Biochemist: The target is the bacterial copper-sensing transcriptional repressor CsoR.

Its sequence is: MGSHHKHHKSVINRLARIEGHVRSIKEMASNHRDCGDLLIQIAAARSALDNVGKLILKDHLRECVVEGVESGNKDKVLADLEEALNQFIR

The starting minibinder is: PSTPPEDDFEARARWYARAARADADPSPEMKRAFRSALRALRALFAGSEHEAKAERVVRRIRDLYGL

Modelled complex:
């Protein structure tokens, strides 16, 4: 029981929107040659993915705290969280 | 706040960009939840040999979310 169905659905919904966004960008590239417009849209999609990552990290943080309290394996919880931050922020 | 335009890929891309910007700023409610979770994380390691590392992790998360 690592996470609630609600937060998975929110992440999936946001990813679905990003998927549609990237598909629209692909169509722009196929039918529109303005590199500036493409770069603006790519930057927006990158930002949207970053925000989904922040949402996942928020939920991961809450799960880590609960696990640390319940299991007493505090060293593992802290190490796992630090690694997630290092991979996400890099 | 309706659905993305179906037949205009450029308008659709702009709609998605606006939606993403609207989602970027955490609500006051979400900020409170983050602060609460961070306090719990700090408390979990208070007085332990890992307290300093936990404080660094808390600071990195606060910086990430602008708290």
């Amino acid at each position: 029981m690592g996470s609630h169905h609600k937060h998975h659905k929110s992440v999936i919904n946001r990813l679905a929107r990003i998927e549609g966004h990237v598909r629209s960008i692909k169509e722009m590239a196929s039918n529109h040659r303005d590199c500036g417009d493409l770069l603006i849209q790519i930057a927006a999609a990158r930002s949207a993915l970053d925000n989904v990552g922040k949402l996942i990290l928020k939920d991961h943080l809450r799960e880590c705290v609960v696990e640390g309290v319940e299991s007493g394996n505090k060293d593992k919880v802290l190490a796992d969280l630090e690694e997630a931050l290092n991979q996400f922020i890099r | 706040p309706s659905t993305p335009p179906e037949d205009d890929f450029e308008a659709r891309a702009r709609w998605y960009a606006r939606a993403a910007r609207a989602d970027a700023d955490p609500s006051p409610e979400m900020k409170r939840a983050f602060r609460s979770a961070l306090r719990a994380l700090r408390a979990l390691f208070a007085g332990s040999e890992h307290e300093a590392k936990a404080e660094r992790v808390v600071r990195r998360i606060r910086d990430l979310y602008g708290l």

Structural biologist: All structures and outcomes discussed here are computed predictions, unverified by measurement.

Biochemist: What happens with Ala13 to Gly and Asp23 to Tyr, in the binder's first helix?

Structural biologist: Predicted affinity decreases. Ala13 originally touches target Gln41 and makes a backbone hydrogen bond to His21, while binder Asp23 forms salt bridges with target Arg14 and Arg17. This design has no reliable pose, but losing that negative charge could hurt, as could loosening the helix with glycine.

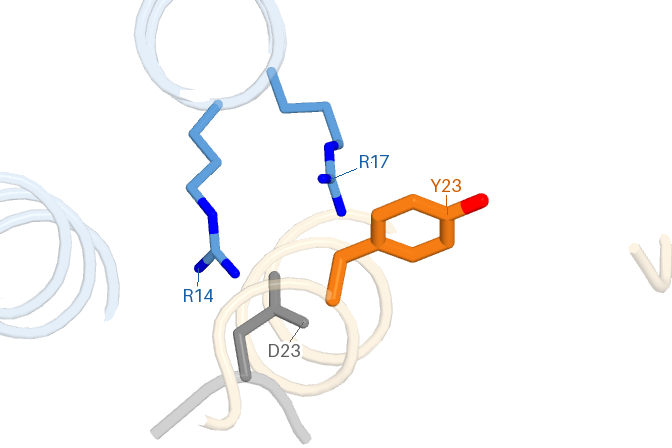
Asp23 to Tyr, overlaid on the earlier pose near target Arg14 and Arg17, with the old side chain gray, the new orange and target residues blue. Each close-up shows one of several predicted models, with close polar atoms joined by dashes; the text counts only contacts that most of the models share.

Biochemist: And Arg12 to Tyr, in the same helix?

Structural biologist: That is expected to reduce affinity. Arg12 hydrogen-bonds to target Ser24 and forms a salt bridge with Glu27. Where the tyrosine settles is uncertain, but a neutral ring cannot replace the charge pair, which probably explains the loss.

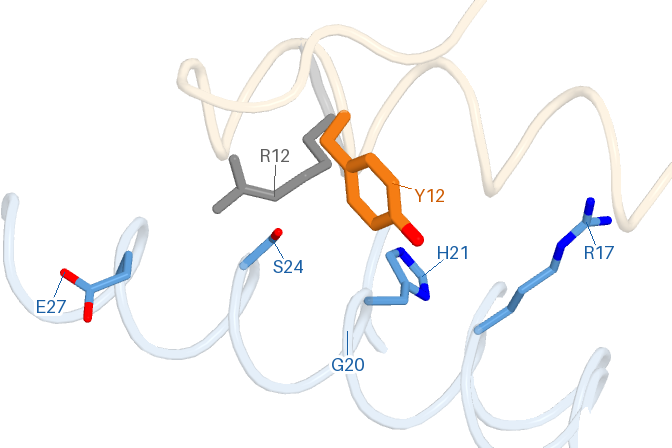
Arg12 to Tyr, with target Ser24 and Glu27.

Biochemist: What about Arg14 to Tyr in the binder's first helix, with Leu41 to Met in the second?

Structural biologist: Predicted affinity is about the same, so the starting design stays. Binder Arg14 only grazes target Gln41, whereas Leu41 rests against target Val65 and Leu81. The new contacts are uncertain; plausibly one edit has little to disturb and the other preserves hydrophobic character.

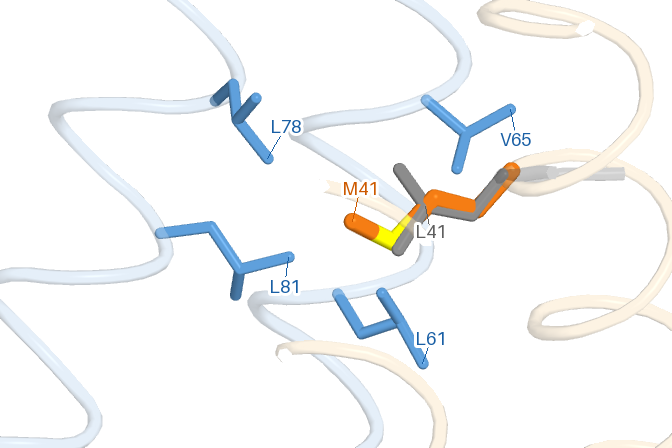
Leu41 to Met, among target Leu61, Val65, Leu78 and Leu81.

Biochemist: How does His50 to Gly fare, in the third helix?

Structural biologist: It leaves predicted affinity essentially unchanged. His50 hydrogen-bonds to target Asp75 and lies against Leu78, while glycine merely brushes that leucine. The histidine's contacts therefore seem dispensable.

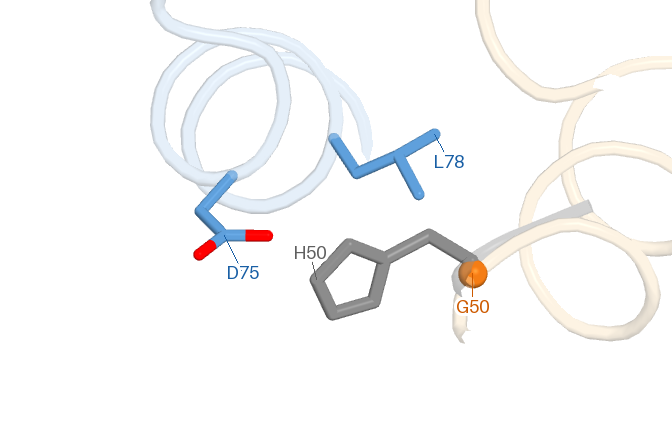
His50 to Gly, beside target Asp75 and Leu78.

Biochemist: Suppose a design combines Tyr16 to Arg and Leu44 to Phe.

Structural biologist: The pair is expected to reduce affinity. Tyr16, in the first helix, covers target Arg17, Gly20 and His21; Leu44, in the second, meets target Gly68, Val69 and Lys74. No dependable pose emerges. Arginine might be repelled by target Arg17, or phenylalanine might crowd the leucine's site.

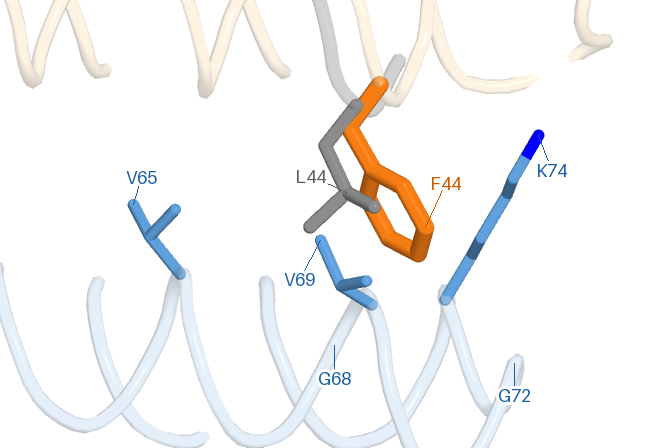
Leu44 to Phe, near target Gly68, Val69 and Lys74.

Biochemist: What does Val57 to Tyr do in the third helix?

Structural biologist: Predicted affinity holds level. Valine contacts target Leu78 and Leu81; tyrosine keeps these, reaches Leu85 and hydrogen-bonds to Glu82. Meanwhile, packing is lost between binder His50 and target Asp75, and between binder Arg60 and target Leu85, perhaps offsetting the gain.

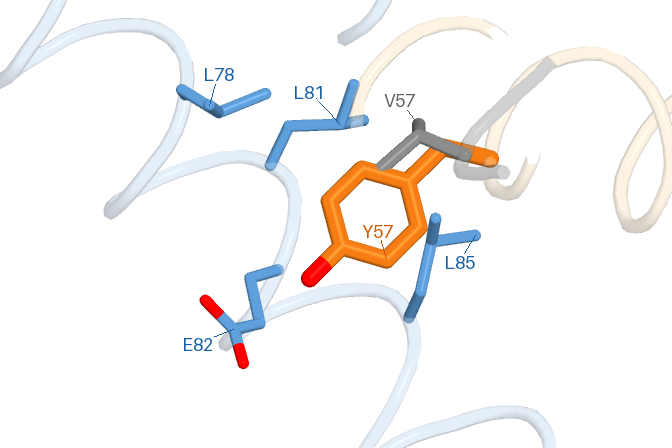
Val57 to Tyr, with target Leu78, Leu81, Glu82 and Leu85.

Biochemist: And Glu10 to Trp, in the first helix?

Structural biologist: Predicted affinity decreases, leaving the start as the best design so far. Glu10 sits near target Asp37, so replacing it might have relieved repulsion. That contact does not explain the result, and the tryptophan cannot be placed reliably.

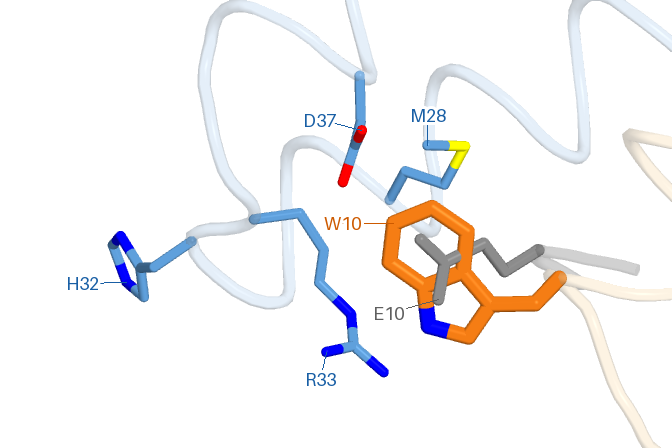
Glu10 to Trp, near target Met28, Arg33 and Asp37.

Biochemist: What comes of Lys53 to Arg, in the third helix?

Structural biologist: This edit is expected to enhance affinity and is carried forward. Both side chains touch target Leu78 and form a salt bridge with Glu82, while binder Val57 loses its packing against target Leu78. The contacts offer no clear explanation, though arginine's broad charged group may suit this acidic patch better.

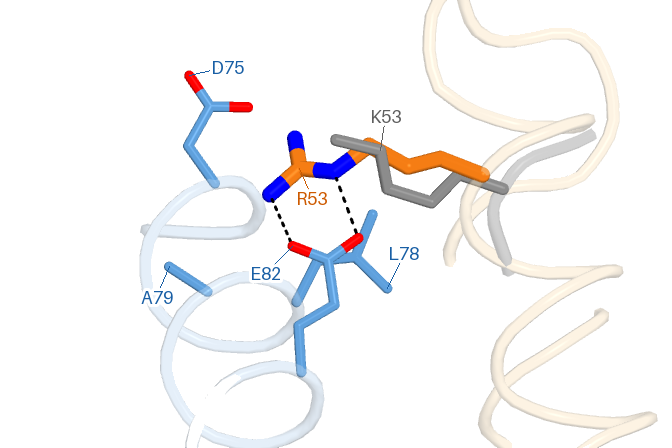
Lys53 to Arg, with target Asp75, Leu78 and Glu82.

Biochemist: On that background, what about Glu10 to Tyr with Asp23 to Leu?

Structural biologist: Predicted affinity decreases sharply. In the best design so far, Glu10 touches target Met28 and pairs with Arg33, while binder Asp23 pairs with target Arg14 and Arg17. The new arrangement is uncertain, but removing salt bridges from both ends of the first helix is a likely cause.

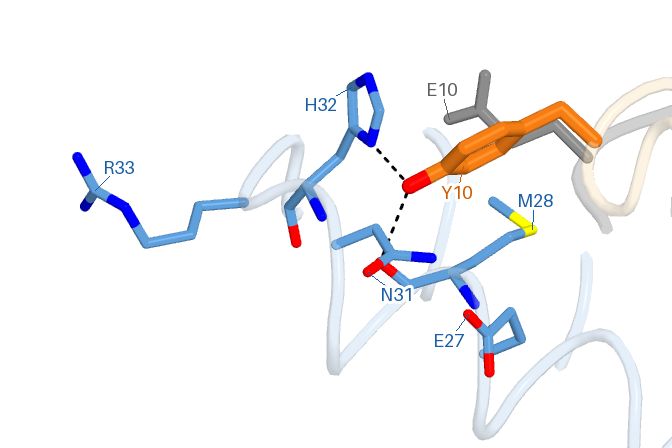
Glu10 to Tyr, near target Met28 and Arg33.

Biochemist: How about Arg12 to Thr together with Leu44 to Asp?

Structural biologist: They are expected to reduce affinity greatly. Without a trustworthy pose, I can only infer why. Threonine cannot reproduce Arg12's salt bridge to target Glu27, and aspartate brings a charge where leucine fits against target Gly68 and Val69. Either could dominate.

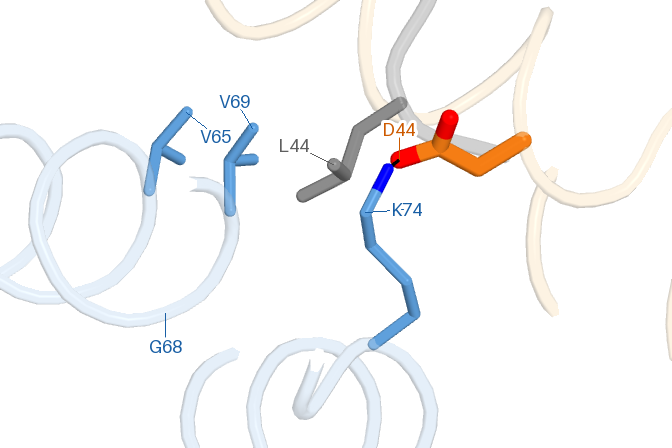
Leu44 to Asp, beside target Val65, Gly68, Val69 and Lys74.

Biochemist: What does Glu10 to Trp do with binder Arg53 present?

Structural biologist: Again, predicted affinity decreases. Tryptophan lies against target Met28, Asp37 and Gln41, but the glutamate's salt bridge to target Arg33 is gone. The added surface apparently fails to compensate for that pairing.

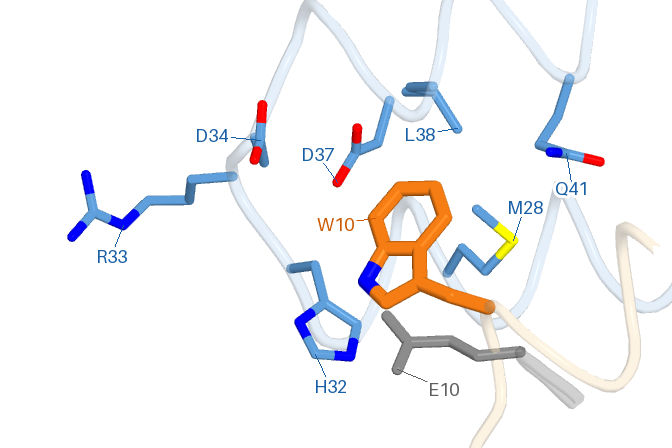
Glu10 to Trp, among target Met28, Arg33, Asp37 and Gln41.

Biochemist: And Phe9 to Glu in the first helix, with Phe45 to Met in the second?

Structural biologist: Predicted affinity increases, and both edits join the best design so far. Phe9 lies across target Glu27, Met28, Asn31 and Arg33; glutamate keeps the Met28 contact and forms a salt bridge with Arg33. Binder Met45 preserves the phenylalanine's contacts with target Lys74, Val77 and Leu78. Nearby, target Lys74 trades binder Leu44 for Ser48 and His50. The new charge pair may help, but neither edit can be credited alone.

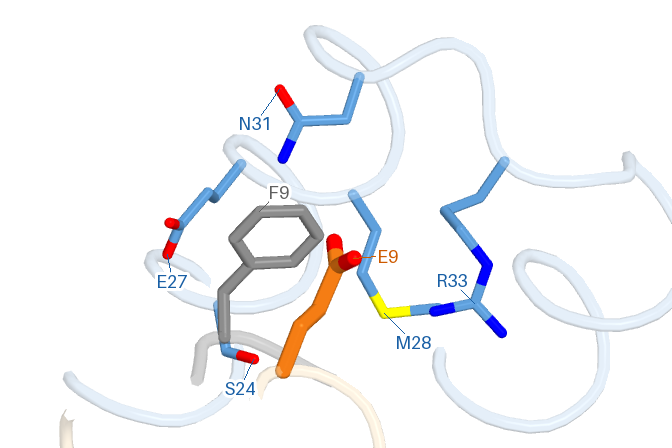
Phe9 to Glu, with target Glu27, Met28, Asn31 and Arg33.

Biochemist: What about Leu64 to Val, near the end of the third helix?

Structural biologist: Affinity is expected to stay similar, and leucine is retained. Valine still reaches target Lys54 and Ile89 but loses Phe88, suggesting that a smaller hydrophobic side chain suffices.

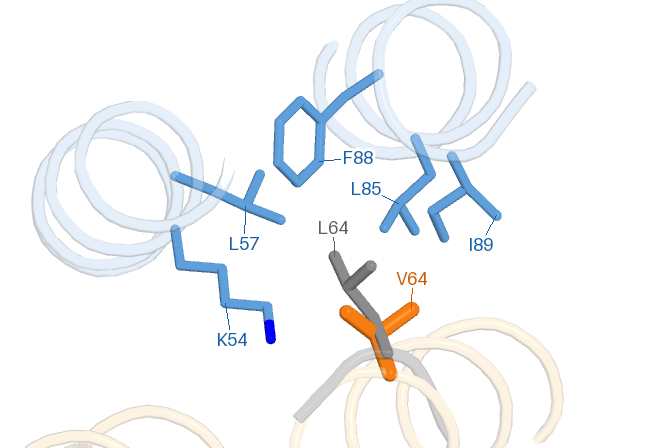
Leu64 to Val, near target Lys54, Phe88 and Ile89.

Biochemist: How does a design with Ala13 to Gln and His50 to Tyr compare?

Structural biologist: There is no appreciable change in predicted affinity, so neither edit is kept. Glutamine adds target Met28 to alanine's contact with Gln41. Tyrosine meets target Lys74, Asp75 and Leu78, just as histidine does. Both positions seem to have room for larger residues.

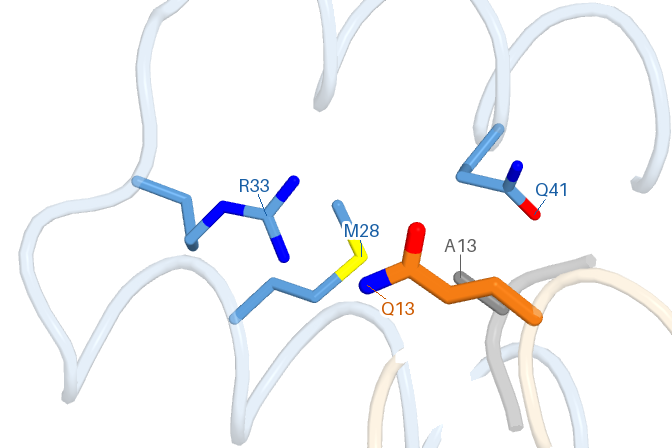
Ala13 to Gln, beside target Met28, Arg33 and Gln41.

Biochemist: What happens with Asp23 to Tyr by itself?

Structural biologist: It is expected to reduce affinity. Tyrosine still touches target Arg14 and gains a backbone hydrogen bond to Asn51, but the salt bridges to target Arg14 and Arg17 disappear. This isolated edit suggests the charge matters, consistent with both earlier designs that remove it.

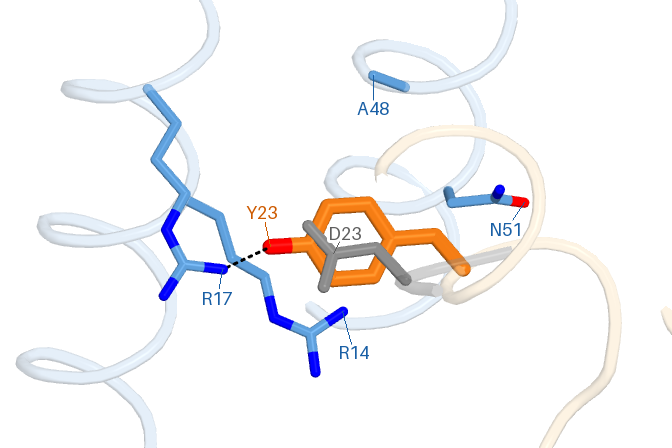
Asp23 to Tyr, with target Arg14, Arg17 and Asn51.

Biochemist: And Ala17 to Leu, also in the first helix?

Structural biologist: Predicted affinity hardly moves, so alanine stays. It only skims target His21, Gln41 and Ala44, whereas leucine reaches target Ile40. That gain may be cancelled because binder Ala13 loses target Gln41, and binder Asp23 loses its salt bridge to target Arg14.

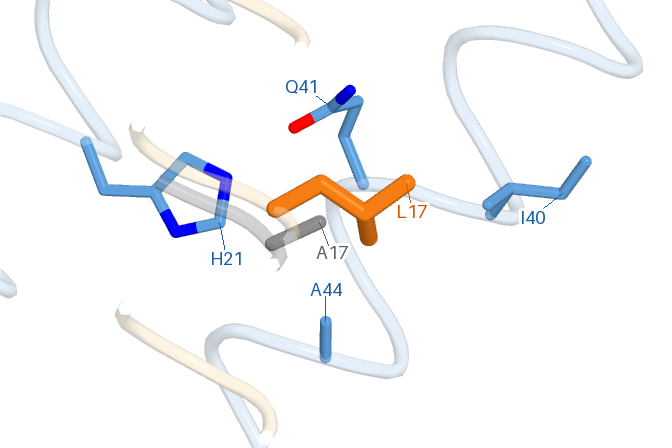
Ala17 to Leu, among target His21, Ile40, Gln41 and Ala44.

Biochemist: What follows from Tyr16 to Ala with Val57 to Trp?

Structural biologist: A large decrease in predicted affinity. Alanine keeps target His21 but gives up the ring's contacts with Arg17 and Gly20, and binder Arg12 loses its salt bridge to target Glu27. Tryptophan leaves target Leu81 for Leu85 and Asn86, and hydrogen-bonds to Glu82. Since position 57 tolerates tyrosine in an earlier design, I suspect the loss of Tyr16, though the bulkier tryptophan could contribute.

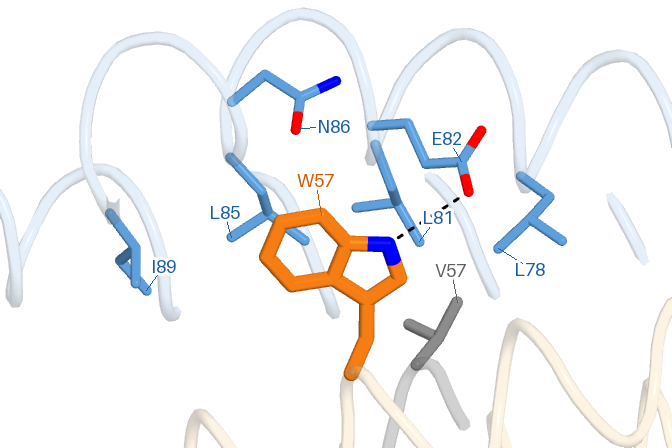
Val57 to Trp, with target Leu81, Glu82, Leu85 and Asn86.

Biochemist: How about Met45 to Glu and Leu64 to Asp?

Structural biologist: Together they are expected to reduce affinity markedly. Met45 lies against target Lys74, Val77 and Leu78, and binder Leu64 against target Lys54, Phe88 and Ile89. The new pose is unresolved, but burying acids against those hydrophobic residues is probably costly despite the nearby lysines.

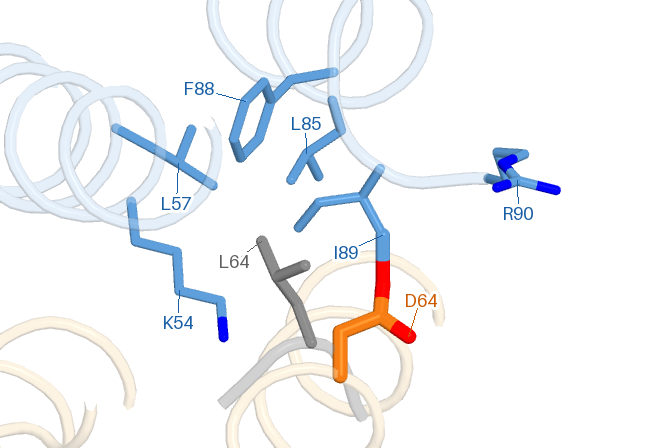
Leu64 to Asp, near target Lys54, Phe88 and Ile89.

Biochemist: And Phe34 to Val with Ala37 to Leu, both in the second helix?

Structural biologist: Predicted affinity increases substantially, and both edits are kept. Valine maintains the phenylalanine's contact with target Lys58, while leucine extends alanine's contact with target Leu61 to Arg62. Elsewhere, binder Asp23 and Asp25 gain backbone hydrogen bonds to target Asn51, and binder Ala24 meets target Ser47, although the salt bridge to target Arg14 is lost. Moving bulk one turn along the helix may seat the binder better, but the edits' contributions cannot be separated.

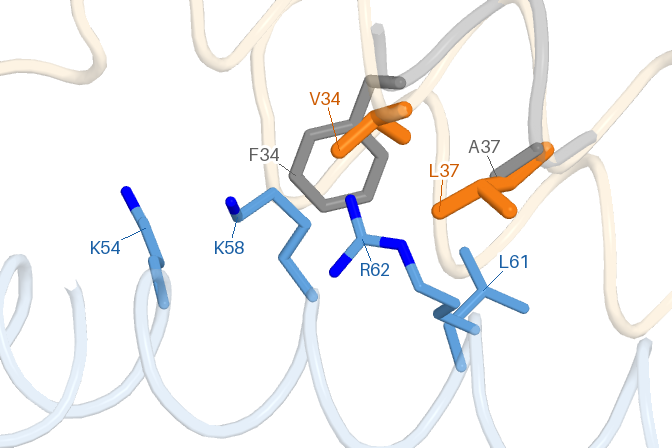
Phe34 to Val and Ala37 to Leu, with target Lys54, Lys58, Leu61 and Arg62.

Biochemist: Which design is best overall?

Structural biologist: That one, with predicted affinity far above the start. It carries Phe9 to Glu, Phe34 to Val, Ala37 to Leu, Phe45 to Met and Lys53 to Arg.

Its sequence is: PSTPPEDDEEARARWYARAARADADPSPEMKRAVRSLLRALRALMAGSEHEARAERVVRRIRDLYGL

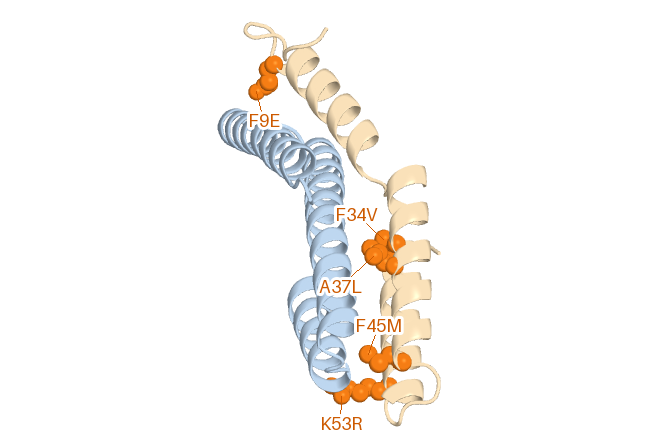
The final complex, with the target pale blue, the binder pale orange and side chains that differ from the start as orange spheres.

Biochemist: So what does this target want from a binder?

Structural biologist: Along the first helix, the predictions favor complementary charges: acids at binder positions 9 and 10 facing target Arg33, arginine at 12 facing target Glu27, and aspartate at 23 facing target Arg17. They also favor keeping binder Tyr16 over target Arg17, Gly20 and His21, although that evidence comes from paired edits.

On the other helices, they favor hydrophobic side chains at binder positions 37, 41, 44, 45, 57, 61 and 64, covering target Leu61, Val65, Val69, Leu78, Leu81, Leu85 and Phe88. Leucine at 37 is favored together with valine at 34, and arginine at 53 beside target Asp75 and Glu82.

Extra contacts from larger residues at binder positions 13, 17 and 57 bring no predicted gain. The predictions argue against replacing the charges at 10, 12 or 23 with neutral side chains, removing the ring at 16, or introducing acids at 44, 45 and 64, though those acids appear only in combined edits.